Mutations in a helical minibinder against the Frankiaceae regulatory protein TetR

The starting design was a 93-residue minibinder that laid its second and fourth helices against a mostly helical face of TetR. All structures and binding effects described here were computed, and none was measured.

Target sequence: MATLTARRDDARRNRETILRVADGAFADGSDAVPLDEIARRAGLGRATVYRHFPDRHALAVAVAAQNLEALREVVRADGDDRCPFRDILGMVFSTQASMRPLVALMLELPVREQLQYTEALIEALTPPFRQAQADGELRPDAEPADLALVMAMINTAVDAVPVGLDHGAALRRIVTTILDGLFGPSTPVDDQDRADGPEEPAAAGSRCRTRRFV

Starting design: MTVVEQVRDLLKNSGSGSLPFFDIAKVMYKYFEENANDDDNLEEVEKTLKDVKSALVDYAVSNDDDEDKADKAFLLYAIIYKMFEYEKKRKKQ

This is the structural model for those sequences.
């Protein structure tokens, strides 16, 4: 019993380490990151990594699932930890724009698996989406399903940016433009005292963490 | 109402506001989804793309004192064109 539990804990720790390293590698925006390089960065043997993730698609699915769960935690946060929905979408769209090797691997999956991920993402975002509409922050004529179109537009935009331009700046501009269109007309700057009362809006230091989501 | 007329109306109704990026992209994506995967329609779809480009160029020229609007219009057309290419390829299998 104790020996079996210790082996399970070691396997879970190794998996978490591999996923953390892979998330960082995808976030660097590097083209194709081989499993051997993930193993090297994780300080693990090649056989250990391949036992957990037989190929890069399996790894990409696991990283995407981890990112989706992190998003669910951010969406469920309340009080001082609550993240404004515009910022949540900004992180989702920016992750889509920047984690290109991850996105490319996910797009190579069978269409049904791609749709399952997209549906889970939209489902996670639907409650805060509807709340933002009720609060007057998000345009009332948008539907949560429109987020699938937005994700497709971002993927298209990555390929559409001319070679001579700064890709990072262009993609940030596209993401900002999409967000401005969704949260428009611009929500009035709420200096304080309109609807908020004595509860203080979060300062920049209490905003959600700037982690990337897919 | 043609998709080009819808795009021109969206651009016209934006007034001094931001480029209606989301609305135009949604209209164009639906148009391509319905029309770009049929070889019989390809010539008409390509003419429509030229007319949409013209509408966005007209918008950029009319707003040439606002580099942000002009830059966004050019980026939007680049995205629209790529949407067309993706929908055309999806049909070809």
């Amino acid at each position: 019993m104790a020996t079996l539990t210790a082996r399970r804990d070691d396997a879970r720790r190794n998996r978490e380490t591999i996923l953390r390293v892979a998330d960082g590698a995808f976030a660097d925006g590097s083209d194709a990151v081989p499993l051997d390089e993930i193993a090297r960065r994780a300080g693990l043997g090649r056989a250990t990594v391949y036992r957990h993730f037989p190929d890069r698609h399996a790894l990409a699915v696991a990283v995407a699932a981890q990112n989706l769960e992190a998003l669910r935690e951010v969406v469920r946060a309340d009080g001082d930890d609550r993240c404004p929905f515009r910022d949540i979408l900004g992180m989702v769209f920016s992750t889509q724009a920047s984690m290109r090797p991850l996105v490319a691997l996910m797009l190579e999956l069978p269409v049904r698996e791609q749709l399952q991920y997209t549906e889970a993402l939209i489902e996670a975002l639907t409650p805060p989406f509807r709340q933002a509409q009720a609060d007057g922050e998000l345009r009332p004529d948008a539907e949560p399903a429109d987020l699938a179109l937005v994700m497709a537009m971002i993927n298209t935009a990555v390929d559409a940016v001319p070679v001579g331009l700064d890709h990072g700046a262009a993609l940030r501009r596209i993401v900002t433009t999409i967000l401005d269109g969704l949260f428009g007309p611009s929500t009035p700057v709420d200096d304080q005292d309109r609807a908020d009362g004595p509860e203080e809006p979060a300062a920049a230091g209490s905003r959600c963490r700037t982690r990337r989501f897919v | 109402m043609t998709v080009v007329e819808q795009v021109r109306d969206l651009l016209k109704n934006s007034g001094s506001g931001s480029l209606p990026f989301f609305d135009i992209a949604k209209v164009m994506y639906k148009y391509f989804e319905e029309n770009a995967n049929d070889d019989d329609n390809l010539e008409e779809v390509e003419k429509t793309l030229k007319d949409v480009k013209s509408a966005l160029v007209d918008y950029a020229v009319s707003n040439d004192d606002d580099e942000d609007k002009a830059d966004k219009a050019f980026l939007l057309y680049a995205i629209i064109y790529k949407m067309f290419e993706y929908e055309k390829k999806r049909k070809k299998q």

From helix 2, binder Phe21, Phe22, Ala25 and Tyr29 covered a largely nonpolar patch including target Leu149, Val150 and Met153, while binder Asp23 and Lys26 paired with opposite charges. From helix 4, Asp68 and Asp71 formed salt bridges with target Arg173, and binder Lys72, Ile79 and Lys82 added packing. Each design was compared with the parent sequence, meaning the best one up to that point.

The first design carried p.Phe22Tyr + p.Lys82His. Binder Phe22 had packed against target Arg139, Asp146, Val150 and Leu182, and binder Lys82 against target Thr156 and Asp159. The pair was predicted to diminish binding, and no reliable pose emerged. A buried hydroxyl or the loss of lysine's reach could have been responsible.

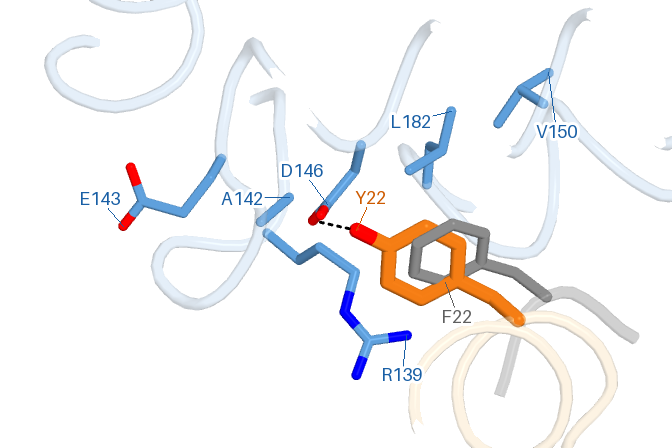
The p.Phe22Tyr site among target Arg139, Asp146, Val150 and Leu182, with the old side chain gray, the new one orange and target residues blue. Dashes in these pictures mark polar contacts in a single prediction; some don't hold up in repeat predictions, and the text doesn't count them.

On its own, p.Lys82Gly removed the side chain lying against target Thr156 and Asp159. This was predicted to be deleterious, and the binder could not be placed with confidence. Glycine offers no side-chain packing or charge and tends to destabilize helices, any of which may have mattered.

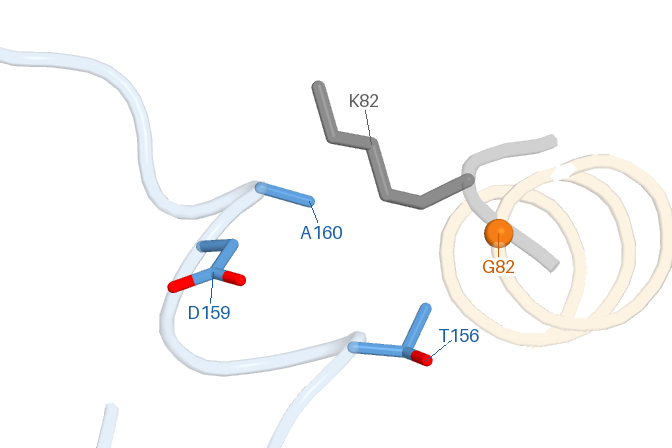
The p.Lys82Gly site beside target Thr156, Asp159 and Ala160.

In helix 3, p.Val57Tyr replaced a residue with no lasting target contact. The change was predicted to be neutral and was not kept. Tyrosine made no lasting contact either, suggesting that this position lay outside the interface.

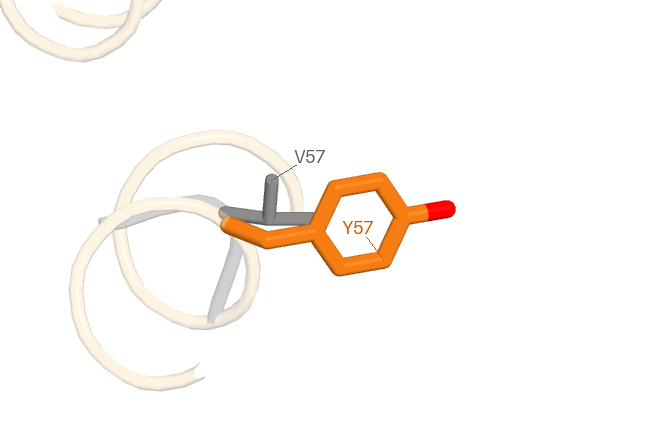
The p.Val57Tyr site, with no target residue near enough to be drawn.

The mutation p.Lys72Val shortened a side chain that had rested on target Thr177. It was predicted to boost binding, and this design became the parent sequence. Valine touched both Thr177 and Arg173 of the target, and binder Asp68 gained packing against that arginine. A compact nonpolar group probably fitted well here while removing a positive charge close to Arg173.

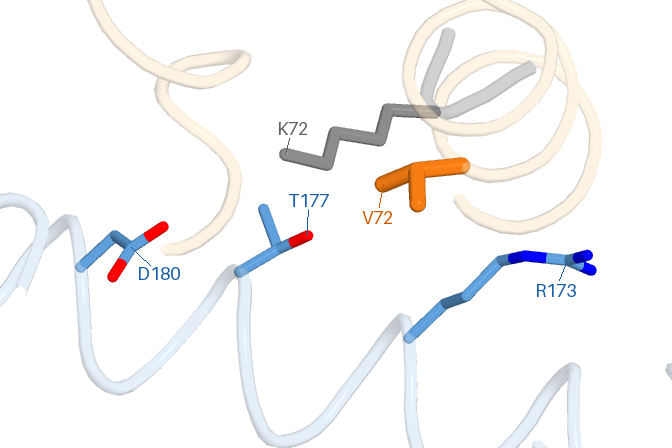
The p.Lys72Val site with target Arg173, Thr177 and Asp180.

With p.Phe22Trp, a larger ring replaced the one lying among target Arg139, Asp146, Val150 and Leu182. The mutation was predicted to be severely damaging, leaving no dependable pose. The site may have had little room beyond a phenyl ring.

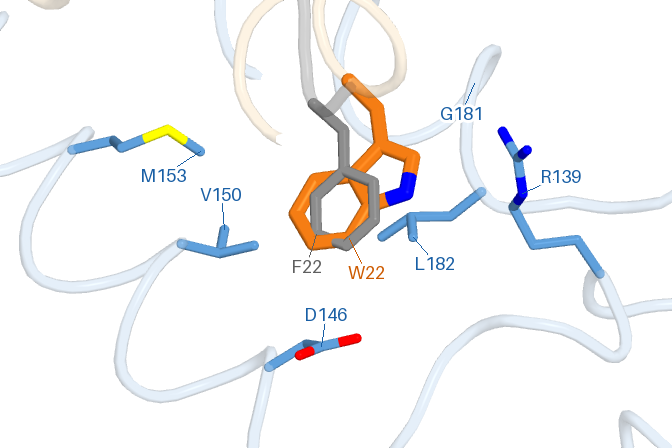
The p.Phe22Trp site with target Arg139, Asp146, Val150, Met153 and Leu182.

Next door, p.Phe21Tyr added a hydroxyl to a ring that contacted target Met153, Ile174, Thr177 and Ile178. Binding was predicted to diminish sharply, and the arrangement of the complex became uncertain. These mostly nonpolar surroundings likely offered the hydroxyl neither space nor a good hydrogen-bond partner.

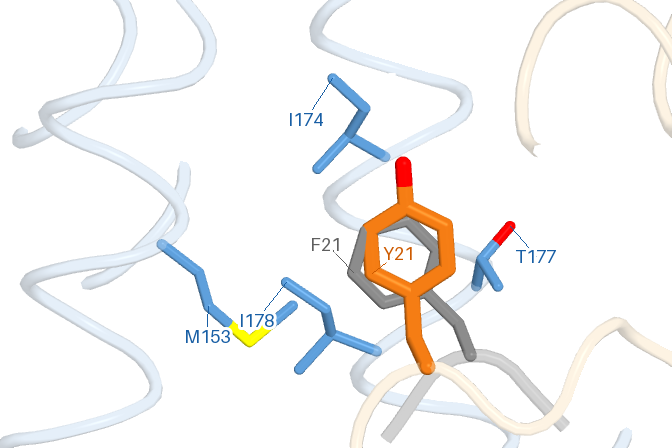
The p.Phe21Tyr site among target Met153, Ile174, Thr177 and Ile178.

Binder Lys26, which packed against target Asp146 and formed a salt bridge with it, was changed by p.Lys26Trp. This was predicted to be highly deleterious, with no convincing placement of the binder. Losing the charge pair was a plausible cause, perhaps compounded by the rigid ring.

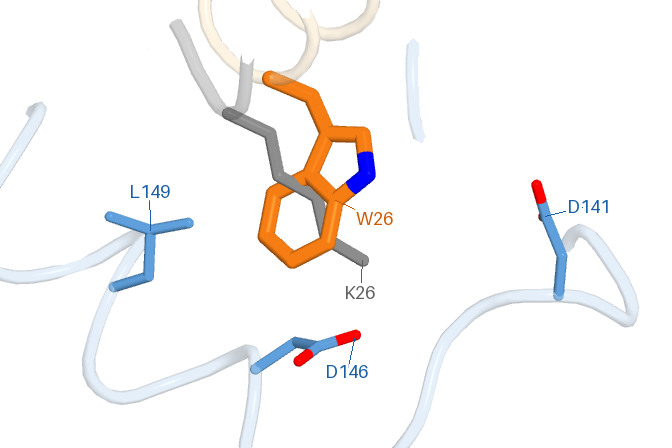
The p.Lys26Trp site near target Asp141, Asp146 and Leu149.

The combination p.Asp23Tyr + p.Asp68Lys replaced two acids. Binder Asp23 had paired with target Arg139, and binder Asp68 had both paired with and packed against target Arg173. Together they were predicted to diminish binding greatly, and no trustworthy pose was found. Two salt bridges were given up and a positive charge was brought near Arg173, but each mutation's share was unknown.

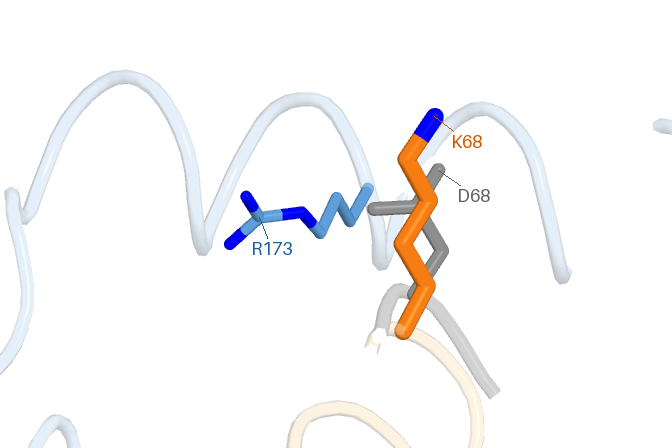
The p.Asp68Lys site beside target Arg173, with the variant laid onto the earlier design's pose.

In p.Asp23Leu + p.Val72Ile, the residues replaced were the partner of target Arg139 and the valine resting on target Arg173 and Thr177. The design was predicted to be damaging. Binder Leu23 still touched Arg139 but could form no salt bridge, while binder Ile72 contacted target Arg173 and Ile174 and lost Thr177. Either the missing charge or the shifted packing could have explained this.

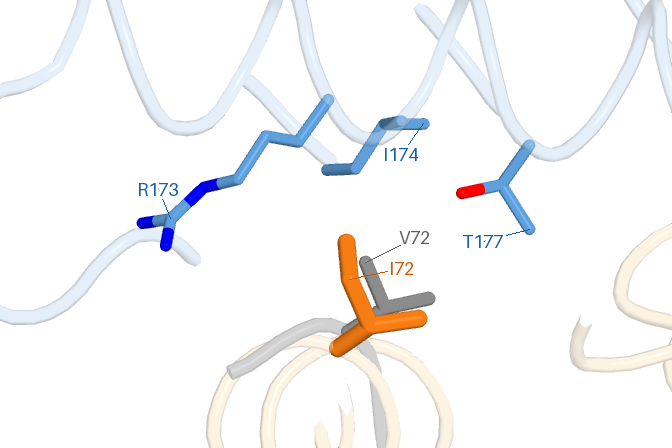
The p.Val72Ile site with target Arg173, Ile174 and Thr177.

The mutation p.Asp68Glu lengthened an acid that lay against target Arg173 and paired with it. It was predicted to be tolerated, with no clear gain, so aspartate stayed. Glutamate kept the packing without the salt bridge, suggesting that this bridge was dispensable while a negative charge remained nearby.

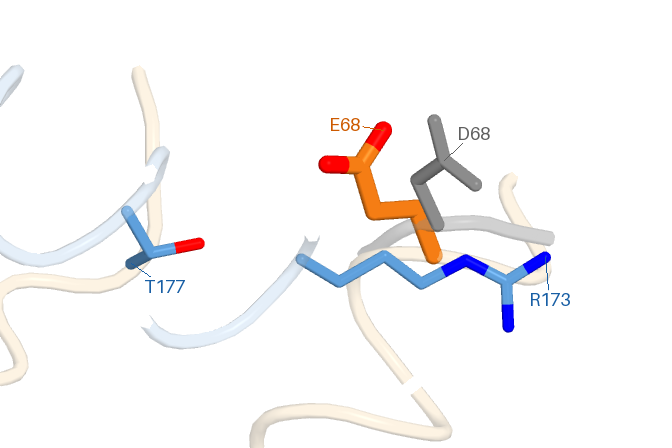
The p.Asp68Glu site with target Arg173 and Thr177.

Another design, p.Lys26His, again replaced the lysine paired with target Asp146. It was predicted to be strongly deleterious and yielded no reliable pose. Histidine is shorter and mostly uncharged at neutral pH, so this result and the tryptophan one both pointed to a need for a long, positive side chain.

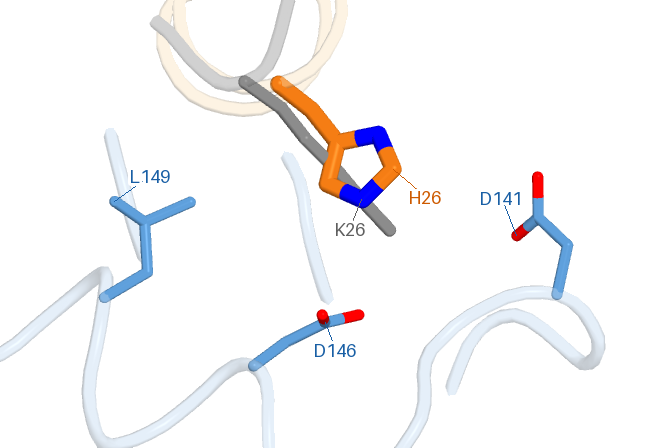
The p.Lys26His site near target Asp141, Asp146 and Leu149.

An aromatic ring took the place of the valine touching target Arg173 and Thr177 in p.Val72Tyr. Binding was predicted to diminish. Tyrosine hydrogen-bonded to target Arg173 and packed against it and Ile174, but left Thr177, and binder Phe21 lost contact with target Ile178. The extra bulk apparently disturbed packing by more than a hydrogen bond could repay.

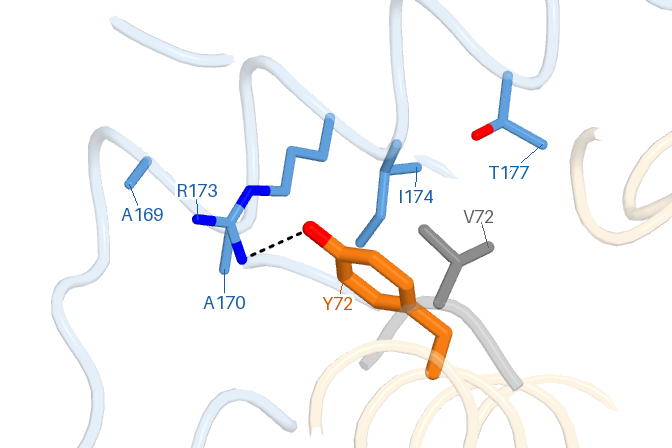
The p.Val72Tyr site with target Ala170, Arg173, Ile174 and Thr177.

The pair p.Phe22Trp + p.Ile79Asp altered the ring among target Arg139, Asp146, Val150 and Leu182, along with an isoleucine lying on target Thr156 and Ala157. It was predicted to be very damaging, with no well-defined pose. Burying an acid is usually costly, but the tryptophan alone had fared similarly, so little could be concluded about position 79.

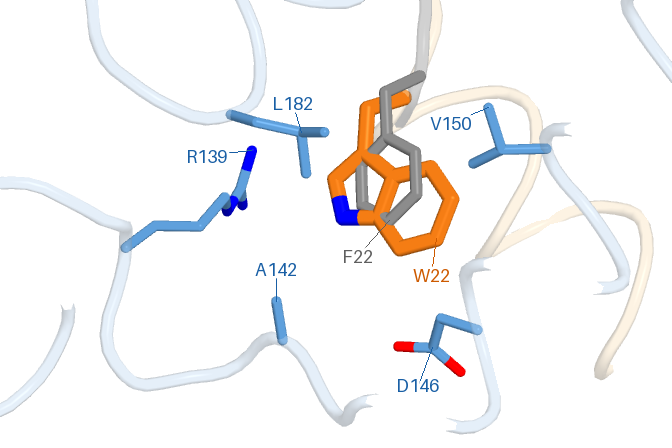
The p.Phe22Trp site with target Arg139, Ala142, Asp146, Val150 and Leu182.

With p.Asp71Glu, the binder's other salt-bridge partner for target Arg173 grew by one methylene. This was predicted to be advantageous and was carried into the parent sequence. Glutamate kept the bridge and also reached target Leu165, so its length probably added packing without sacrificing the charge pair.

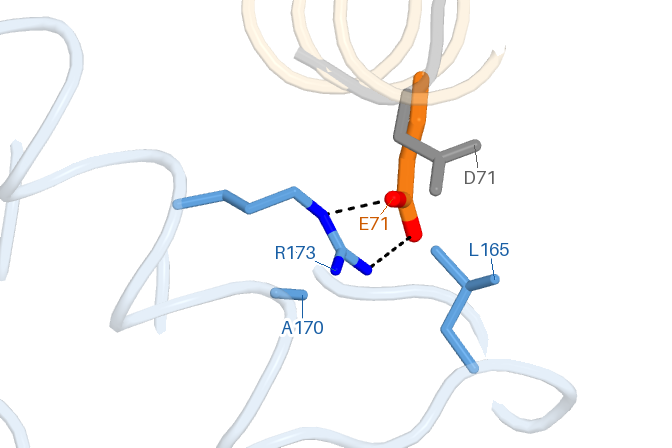
The p.Asp71Glu site with target Leu165, Ala170 and Arg173.

Two helix 4 side chains were enlarged in p.Leu75Phe + p.Ala78Leu. Binder Leu75 had packed against target Val161 and Ile174, while binder Ala78 only grazed target Ala160. The combination was predicted to be deleterious. Phenylalanine added target Ala160 and Ala170 to its contacts, Leu78 merely brushed target Thr156 and Ala160, and binder Ile79 and Met83 reached target Met153. However, binder Lys26, Glu71 and Ile79 lost target Leu149, Leu165 and Ala157, respectively. The combined bulk may have shifted how the helices sat.

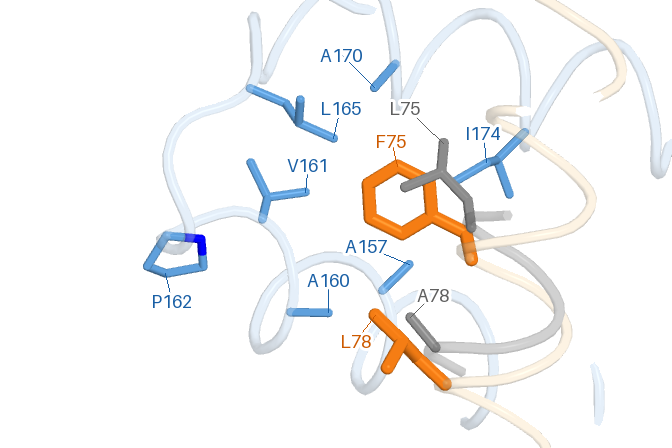
The p.Leu75Phe + p.Ala78Leu sites near target Ala157, Ala160, Val161, Leu165, Ala170 and Ile174.

The design p.Phe74Glu + p.Ala78Thr changed a phenylalanine with no persistent target contact and the alanine grazing target Ala160. It was predicted to be beneficial, and both mutations were kept. Binder Thr78 packed against that alanine, while Glu74 stayed clear of the target. Binder Phe22 gained target Ala142, and binder Ile79 and Met83 gained target Met153, while binder Phe21 and Lys26 lost target Thr177 and Leu149, respectively. Threonine may have filled a small gap and glutamate may have suited an exposed position, but neither was tried alone.

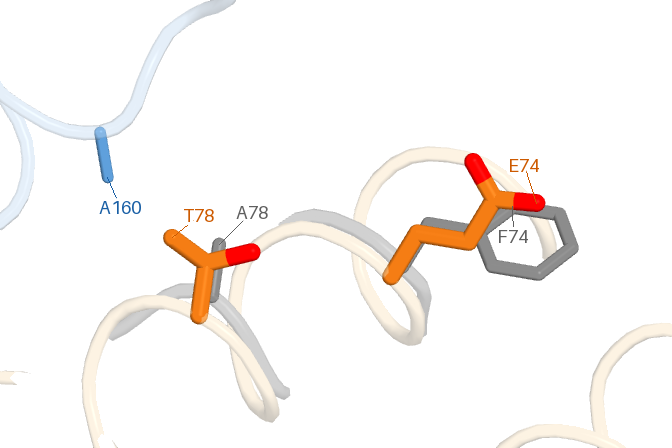
The p.Phe74Glu + p.Ala78Thr sites with target Ala160.

That design was the best overall, carrying p.Asp71Glu + p.Lys72Val + p.Phe74Glu + p.Ala78Thr. It was predicted to bind far better than the starting design, through a confidently modelled interface that also included a hydrogen bond from binder Ser18 to target Asp180.

Final design: MTVVEQVRDLLKNSGSGSLPFFDIAKVMYKYFEENANDDDNLEEVEKTLKDVKSALVDYAVSNDDDEDKAEVAELLYTIIYKMFEYEKKRKKQ

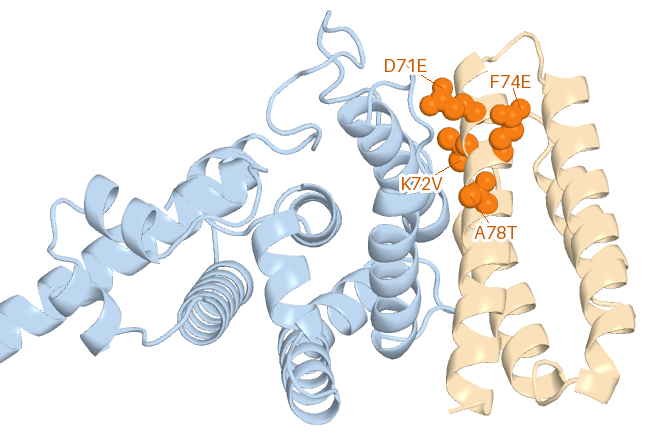
The whole final complex, with the target pale blue, the binder pale orange and side chains that differ from the start shown as orange spheres.

For this target, the predictions favored a snug nonpolar center bordered by matched charges. On binder helix 2, that meant phenylalanine at 21 against target Met153, Ile174 and Ile178, phenylalanine at 22 against target Val150 and Leu182, and lysine at 26 for target Asp146. Aspartate at 23 for target Arg139 also seemed worth keeping, although it was never changed alone.

On helix 4, they favored an acid at 68, glutamate at 71 and compact valine at 72 around target Arg173, with lysine retained at 82 beside target Thr156. Leu75, Ile79 and the Glu74 and Thr78 pair had support only from combined mutations. The changes to avoid were hydroxyl-bearing or larger rings at 21 and 22, rings at 26 or 72, glycine at 82, and extra bulk at 75 and 78 together.